User: The target is a bacterial HTH crp-type domain-containing protein: MSPCQIVYFDANDFRTLIQRSPQLALNMIATMASLLQSLNQKIEDLSLREVTARLCRHLLTRARDEHGEVTDGVRVQLETTKSALAARLGTISETLSRTFKKLQQHGVVAVDRDQVTLLDCDQVQQVAEGDLKL

The starting antibody Fv, numbered sequentially along each of its heavy (HC) and light (LC) chains, is: VH: EVQLVESGGGLVQPGGSLRLSCAASGFDISFFSLSWVRQAPGKGLEWVATIRSTSGSTYYLDSVKGRFTISRDSSKNTLYLQMNSLRAEDTAVYYCAPARGPEGNYWGQGTLVTVSS VL: DIQMTQSPSSLSASVGDRVTITCKASQNINYMLAWYQQKPGKAPKTLIYLASRLQTGVPSRFSGSGSGTDFTLTISSLQPEDFATYFCLQEYSYTLTFGQGTKVEIK

Backbone model:
Amino acid sequence: MSPCQIVYFDANDFRTLIQRSPQLALNMIATMASLLQSLNQKIEDLSLREVTARLCRHLLTRARDEHGEVTDGVRVQLETTKSALAARLGTISETLSRTFKKLQQHGVVAVDRDQVTLLDCDQVQQVAEGDLKL
Amino acid sequence: EVQLVESGGGLVQPGGSLRLSCAASGFDISFFSLSWVRQAPGKGLEWVATIRSTSGSTYYLDSVKGRFTISRDSSKNTLYLQMNSLRAEDTAVYYCAPARGPEGNYWGQGTLVTVSS
Amino acid sequence: DIQMTQSPSSLSASVGDRVTITCKASQNINYMLAWYQQKPGKAPKTLIYLASRLQTGVPSRFSGSGSGTDFTLTISSLQPEDFATYFCLQEYSYTLTFGQGTKVEIK
């Protein structure tokens, strides 16, 4: 366990400090807002990683169904709307679009409308298994 | 947006060494497999070396294996080609290019390497 | 290594002609083929990637087709600026290989 020092304020003492120095209260509010923003970002990042893994698993399943084997450069035709795919993966269309963009920016897939080309199937598999985090 | 700028070419004696650089902007080179390609005067394009994005595995043209080393520095977003034991047949314009670009591939202007006595 | 056989090696055409260039791979490369244009003293310029996708800024008179082993570049109506050499490139293997090139000349 790491040692720490904890400062305690009774409510009246805290109120007095705020009355003497309103800037203390503003600084505390700014710090709390920053912490909330950081927490929201961490929750979003974890959710995006889970959606990304689910998308890659879906793409591998579709590739295997359409082609028998999964090799670099195979194309997967998305047979549903992006809204329907997002719902199936437990997400919304905006998050799914960000997921596809992330995979493209990392050179894992190429997306053209409803066609997805698997550029690096080893990476698709690693993302699907949770072994590669983007 | 995407730009590739090759540098480090020049005139060198047979048996000498040069280090080529490819400075990239508009994308992160650590996410893409990257290649060096050369073109001798009046000749076609010839692949030289590739470094793979995730594994860092390297691949070389047989005639340069053991003499050339491809590497990268992600902090500088720069690809390198260390060329040792240069020969006259290595004379060419050298280009860098990302491999397997999901939105296409881009070429720089190249850097000339001349190996002669 | 995957060999790329490009044909023809040269052709003569007039402005407005339809031009077709083919590229054959020695093995299946799925859709992992690109087409490049190069003019004398200039760097190559990407036209088509992933067999059929037009690179940003490339005129729509250029098109690519094919998959597996047989690929085609088509220029639907040749323009004066299109007289150049054209190359195919496979990116299926990390040891990239190029076609020998096709020089398109004015008739």

All structures and binding changes here are computed, not measured.

LC Asn30 hydrogen-bonds to target Thr71 and the Asp72 backbone and rests against Gly73 and Val74. LC Leu50 contacts target Arg75 and Leu119. Could LC Asn30Val with LC Leu50Ser cost the binder some grip?

Model: Yes, the predicted grip loosens sharply, and no reliable pose emerges. Losing both hydrogen bonds and hydrophobic packing may be responsible. The starting sequence remains the working design.

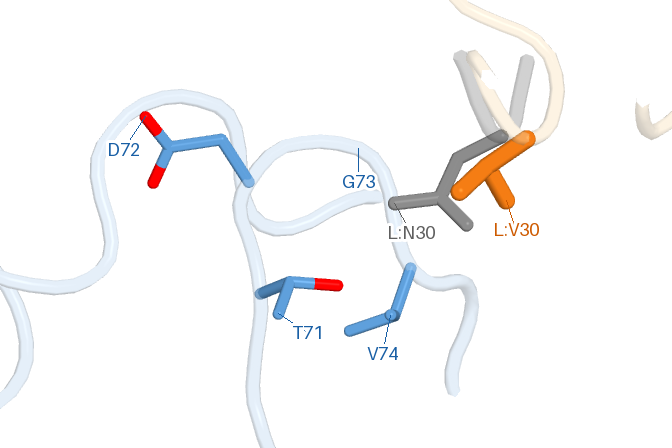
LC Asn30Val is overlaid on the earlier pose, with the old side chain gray, the new one orange and target Thr71 to Val74 blue. Each close-up shows one of several predicted models, with close polar atoms joined by dashes; some don't hold up in repeat predictions, and the text doesn't count them.

User: HC Arg52 forms salt bridges with target Asp120 and Asp122. What is the expected effect of HC Arg52Met?

Model: It is expected to diminish binding greatly. The binder's placement becomes uncertain, probably because neutral methionine cannot pair with the two carboxylates.

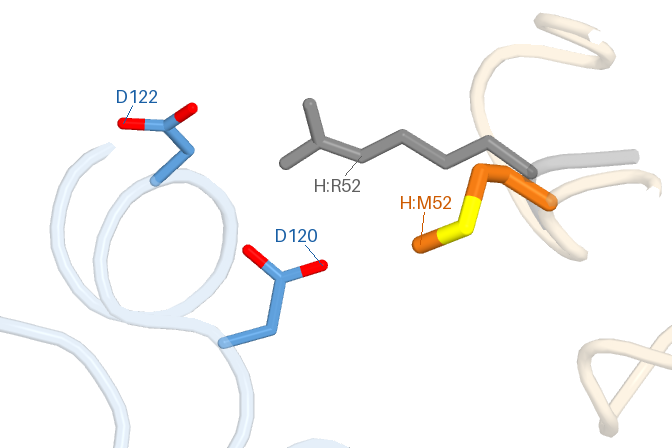
HC Arg52Met is overlaid on the earlier pose beside target Asp120 and Asp122.

User: HC Phe31 leans on target His106. LC Arg53 pairs with target Asp112, near Arg75. What's the binding outcome of HC Phe31Lys with LC Arg53Glu?

Model: A large predicted reduction, with no dependable contacts to read. Glutamate may repel target Asp112, while lysine gives up aromatic packing.

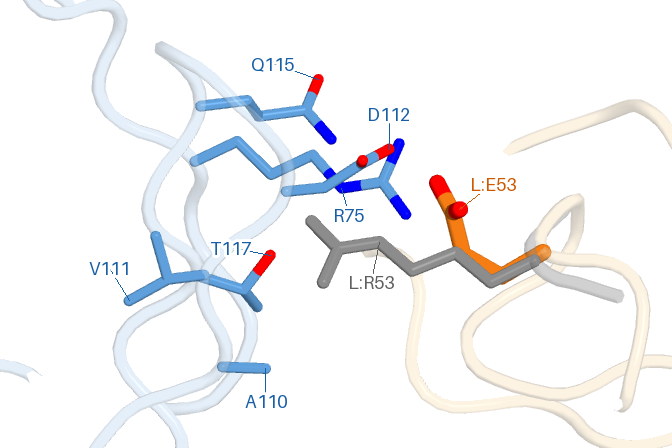
LC Arg53Glu is shown with target Arg75, Asp112 and their neighbors.

User: LC Tyr31 lies against target Arg75. How does LC Tyr31Pro compare with the working design in affinity?

Model: It is predicted to fall far short, and the pose is unresolved. Proline removes the ring and the backbone NH, and may distort the loop.

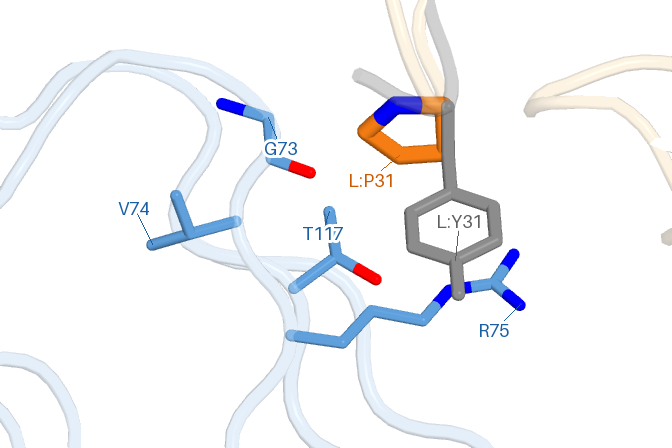
LC Tyr31Pro is overlaid on the earlier pose near target Gly73 to Arg75.

User: HC Arg100 forms a salt bridge with target Asp72 and hydrogen-bonds to the Leu119 backbone. How does HC Arg100Leu change affinity when joined by LC Tyr31Asn, beside target Arg75?

Model: It probably lowers it greatly, and the prediction gives no trustworthy pose. Leucine cannot make arginine's polar links and asparagine lacks tyrosine's broad face, so either could be responsible.

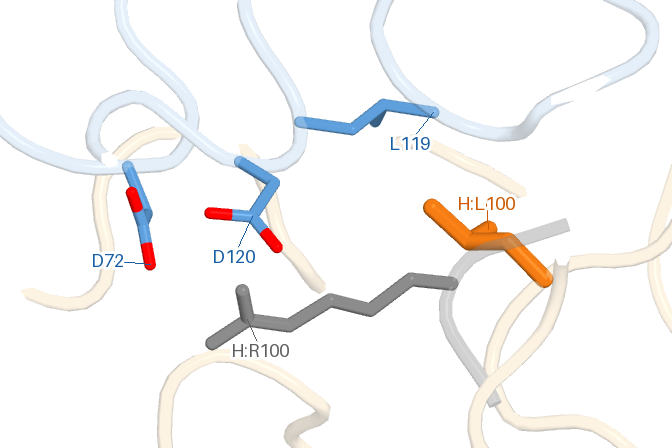
HC Arg100Leu is overlaid on the earlier pose near target Asp72, Leu119 and Asp120.

User: HC Ser33 has no consistent target contact. Is HC Ser33Phe an upgrade?

Model: Yes, it's a predicted upgrade, and it joins the working design. Phenylalanine makes no lasting contact either, so the contacts don't explain the gain.

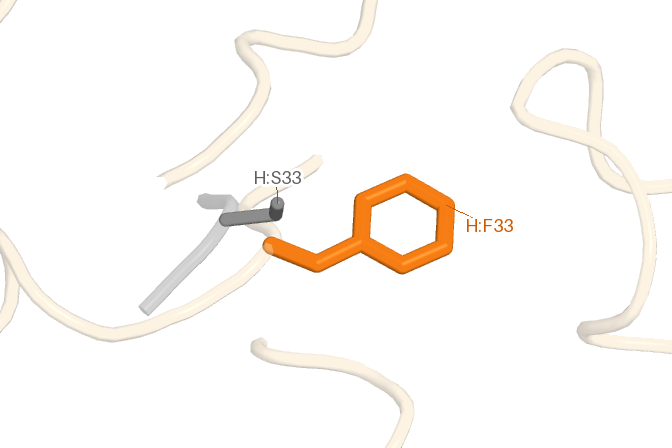
HC Ser33Phe is shown with no target residue close enough to draw.

User: HC Phe31 still meets target His106, and LC Tyr31 target Arg75. Could HC Phe31Met with LC Tyr31Lys weaken the hold?

Model: Yes, the modelled hold is much weaker, with no clear binding arrangement. Two aromatic rings are gone, and lysine may repel target Arg75.

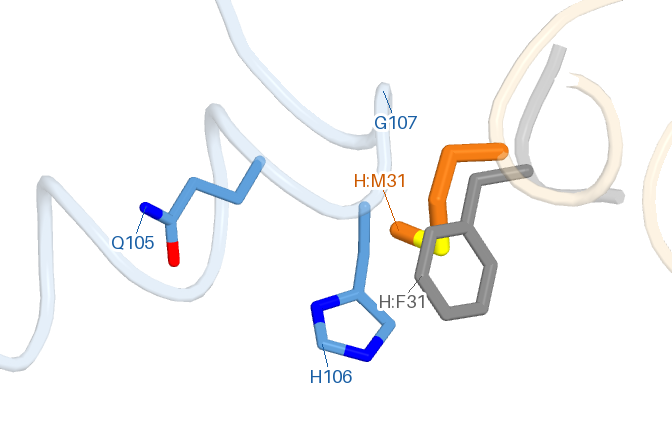
HC Phe31Met is overlaid on the earlier pose beside target Gln105, His106 and Gly107.

User: HC Phe32 now grazes target Gln105, and LC Ser52 just reaches target Arg75. What should I expect from HC Phe32Leu with LC Ser52Asp?

Model: They are expected to enhance binding, and both enter the working design. Leucine brushes target Gln105 to Gly107, and aspartate forms a salt bridge with Arg75. HC Glu103 gains contact with target Gln104 and Gln105, and LC Arg53 with target Gln115, while HC Pro102 leaves target Leu119. The new charge pair plausibly helps, though neither mutation is tested alone.

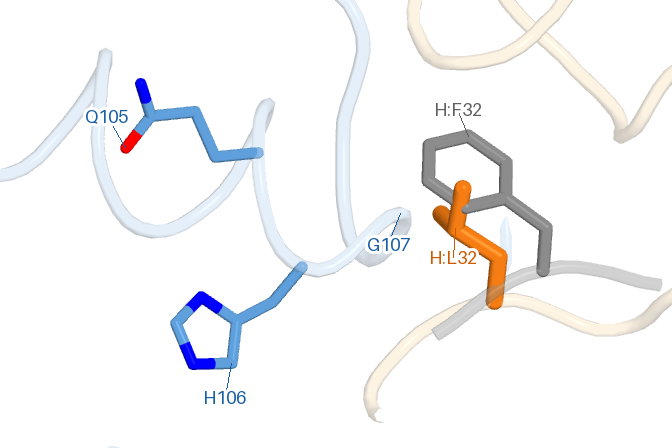
HC Phe32Leu is shown with target Gln105, His106 and Gly107.

User: HC Thr54 hydrogen-bonds to target Gln123. LC Met32 covers target Asp72, Gly73 and Leu119. What's the outcome of HC Thr54Tyr with LC Met32Leu?

Model: A predicted improvement, so both are carried forward. Tyrosine spreads over target His106, Gln123, Leu132 and Leu134, while leucine keeps Asp72 and Gly73. HC Ser53 regains its hydrogen bond to target Gln123, and HC Pro102 returns to target Leu119, though HC Glu103 and LC Leu50 lose some packing. A better fit at either mutated site could explain the gain.

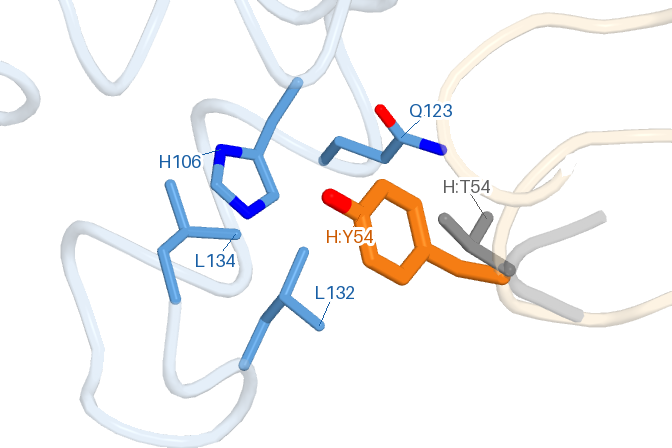
HC Thr54Tyr is shown with target His106, Gln123, Leu132 and Leu134.

User: HC Ser53 hydrogen-bonds to target Gln123. LC Leu50 touches target Leu119 and bonds through its backbone to Arg75. How does a design with HC Ser53Leu and LC Leu50Val compare?

Model: Its predicted affinity falls short of the working design's. The new leucine loses target Gln123, and valine keeps only the backbone bond. HC Tyr54 trades target His106 for Gln126, and HC Pro102 loses target Ala110 and Leu119. The missing hydroxyl and thinner hydrophobic packing may both contribute.

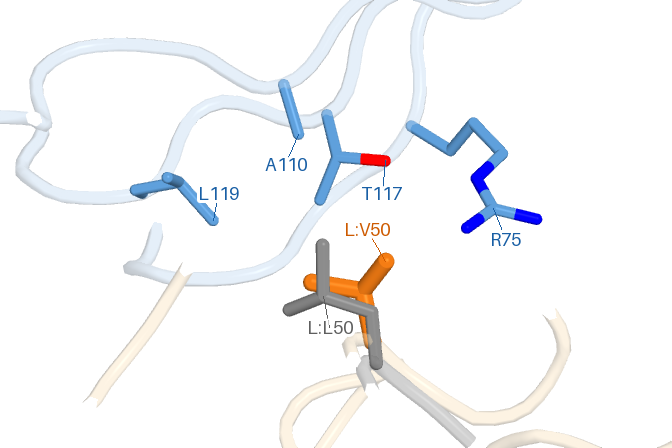
LC Leu50Val is shown with target Arg75, Ala110, Thr117 and Leu119.

User: HC Glu103 hydrogen-bonds to target Gln104. How does HC Glu103Leu change affinity?

Model: Predicted affinity is about unchanged, so glutamate stays. Leucine only skims target Gln104, suggesting that the hydrogen bond adds little.

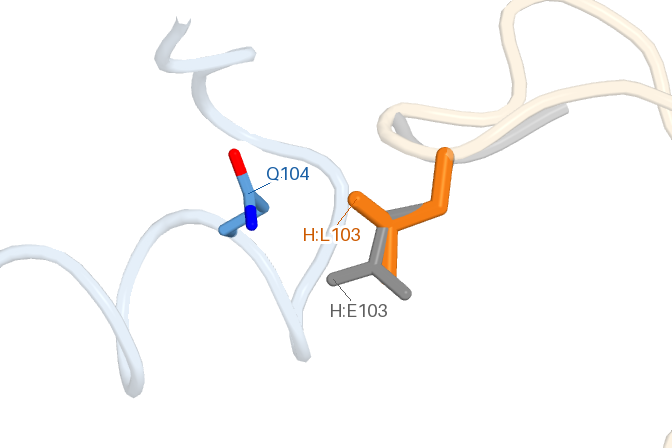
HC Glu103Leu is shown with target Gln104.

User: HC Phe31 rests on target Gln105 and His106. LC Tyr94 lightly touches target Asp72 and Asp120. Is HC Phe31Asn with LC Tyr94Arg an upgrade?

Model: No, it's a predicted downgrade. Asparagine keeps target His106 and hydrogen-bonds to the Gln105 backbone, while arginine finds no stable partner. Losing either aromatic ring may outweigh the new bond.

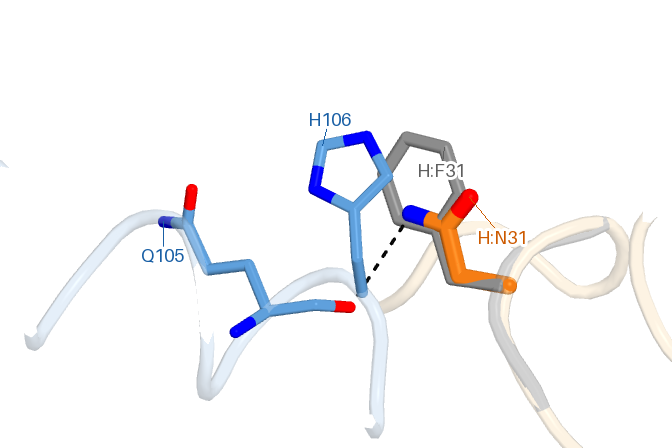
HC Phe31Asn is shown with target Gln105 and His106.

User: HC Tyr54 contacts target His106, Gln123, Leu132 and Leu134. LC Leu32 sits against target Asp72 and Gly73. Could HC Tyr54Phe with LC Leu32Asn cost some grip?

Model: Yes, the computed grip loosens greatly. Phenylalanine loses only target Leu132, while asparagine swaps leucine's packing for a hydrogen bond to the target Asp72 backbone. Putting a polar group at a packing site may be the larger cost, but the mutations are not separated.

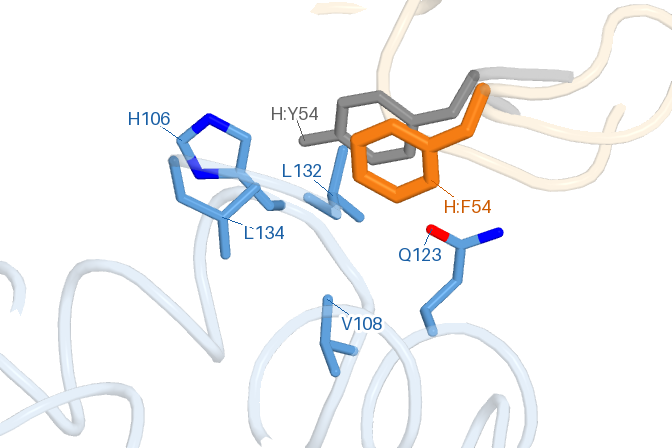
HC Tyr54Phe is shown with target His106, Val108, Gln123, Leu132 and Leu134.

User: HC Phe31 touches target Gln105 and His106, and HC Arg52 pairs with target Asp120 and Asp122. What is the expected effect of HC Phe31Thr with HC Arg52Tyr?

Model: They are expected to diminish binding. Threonine keeps target His106 and bonds to the Gln105 backbone. Tyrosine hydrogen-bonds to target Asp120, but the salt bridges vanish. HC Ser53 also loses a bond to target Gln123, and HC Tyr54 leaves target His106. Lost charge pairing is a likely contributor, as with HC Arg52Met.

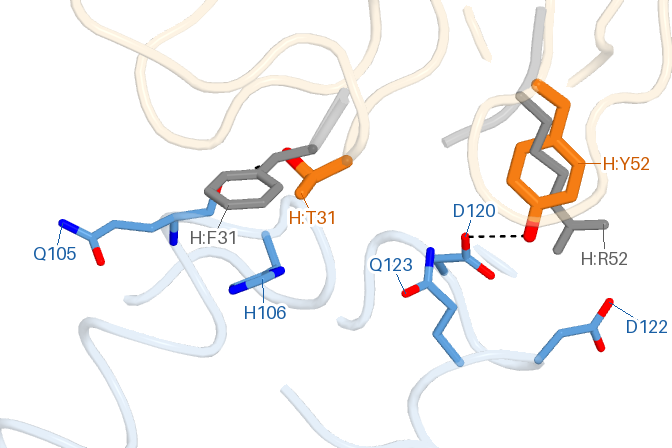
HC Phe31Thr and HC Arg52Tyr are shown with target Gln105, His106, Asp120, Asp122 and Gln123.

User: HC Phe31 and HC Tyr54 share target His106, with the tyrosine also reaching Gln123, Leu132 and Leu134. What's the outcome of HC Phe31Tyr with HC Tyr54Gly?

Model: No meaningful predicted shift, so the working design stands. The new tyrosine packs against and hydrogen-bonds to target His106, while glycine hardly reaches Gln123. Either that bond offsets the lost packing, or the ring at HC 54 matters less than its contacts suggest.

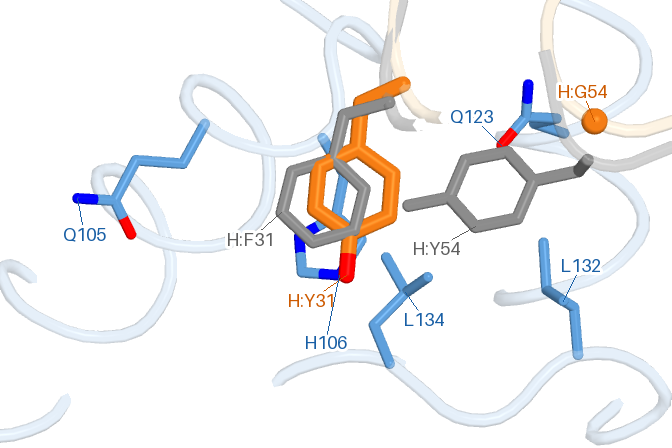
HC Phe31Tyr and HC Tyr54Gly are shown with target Gln105, His106, Gln123, Leu132 and Leu134.

User: Which design is best overall, and what does this target want?

Model: The best carries HC Phe32Leu, Ser33Phe and Thr54Tyr with LC Met32Leu and Ser52Asp. It has a confidently modelled interface and is predicted to bind far better than the start: VH: EVQLVESGGGLVQPGGSLRLSCAASGFDISFLFLSWVRQAPGKGLEWVATIRSYSGSTYYLDSVKGRFTISRDSSKNTLYLQMNSLRAEDTAVYYCAPARGPEGNYWGQGTLVTVSS VL: DIQMTQSPSSLSASVGDRVTITCKASQNINYLLAWYQQKPGKAPKTLIYLADRLQTGVPSRFSGSGSGTDFTLTISSLQPEDFATYFCLQEYSYTLTFGQGTKVEIK

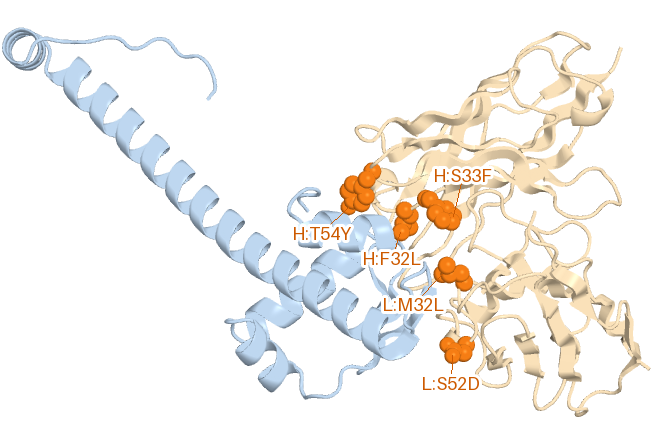
The final complex shows the target in pale blue, the binder in pale orange and the mutated side chains as orange spheres.

The predictions favor complementary charges, most clearly HC Arg52 facing target Asp120 and Asp122. Paired mutations also support HC Arg100 at target Asp72, LC Arg53 at target Asp112, and LC Asp52 at target Arg75.

Around these, they favor tyrosine at LC 31 against target Arg75, and phenylalanine at HC 33 despite its lack of steady contact. More tentatively, they favor an aromatic at HC 31 by target His106, leucines for packing at LC 32 and LC 50, and small hydrogen-bonding side chains at LC 30 and HC 53. HC 103 appears tolerant, and HC 54 may be too.

They argue against removing or reversing the paired charges, placing proline at LC 31, or trading packing side chains for small polar ones, even when a new hydrogen bond appears.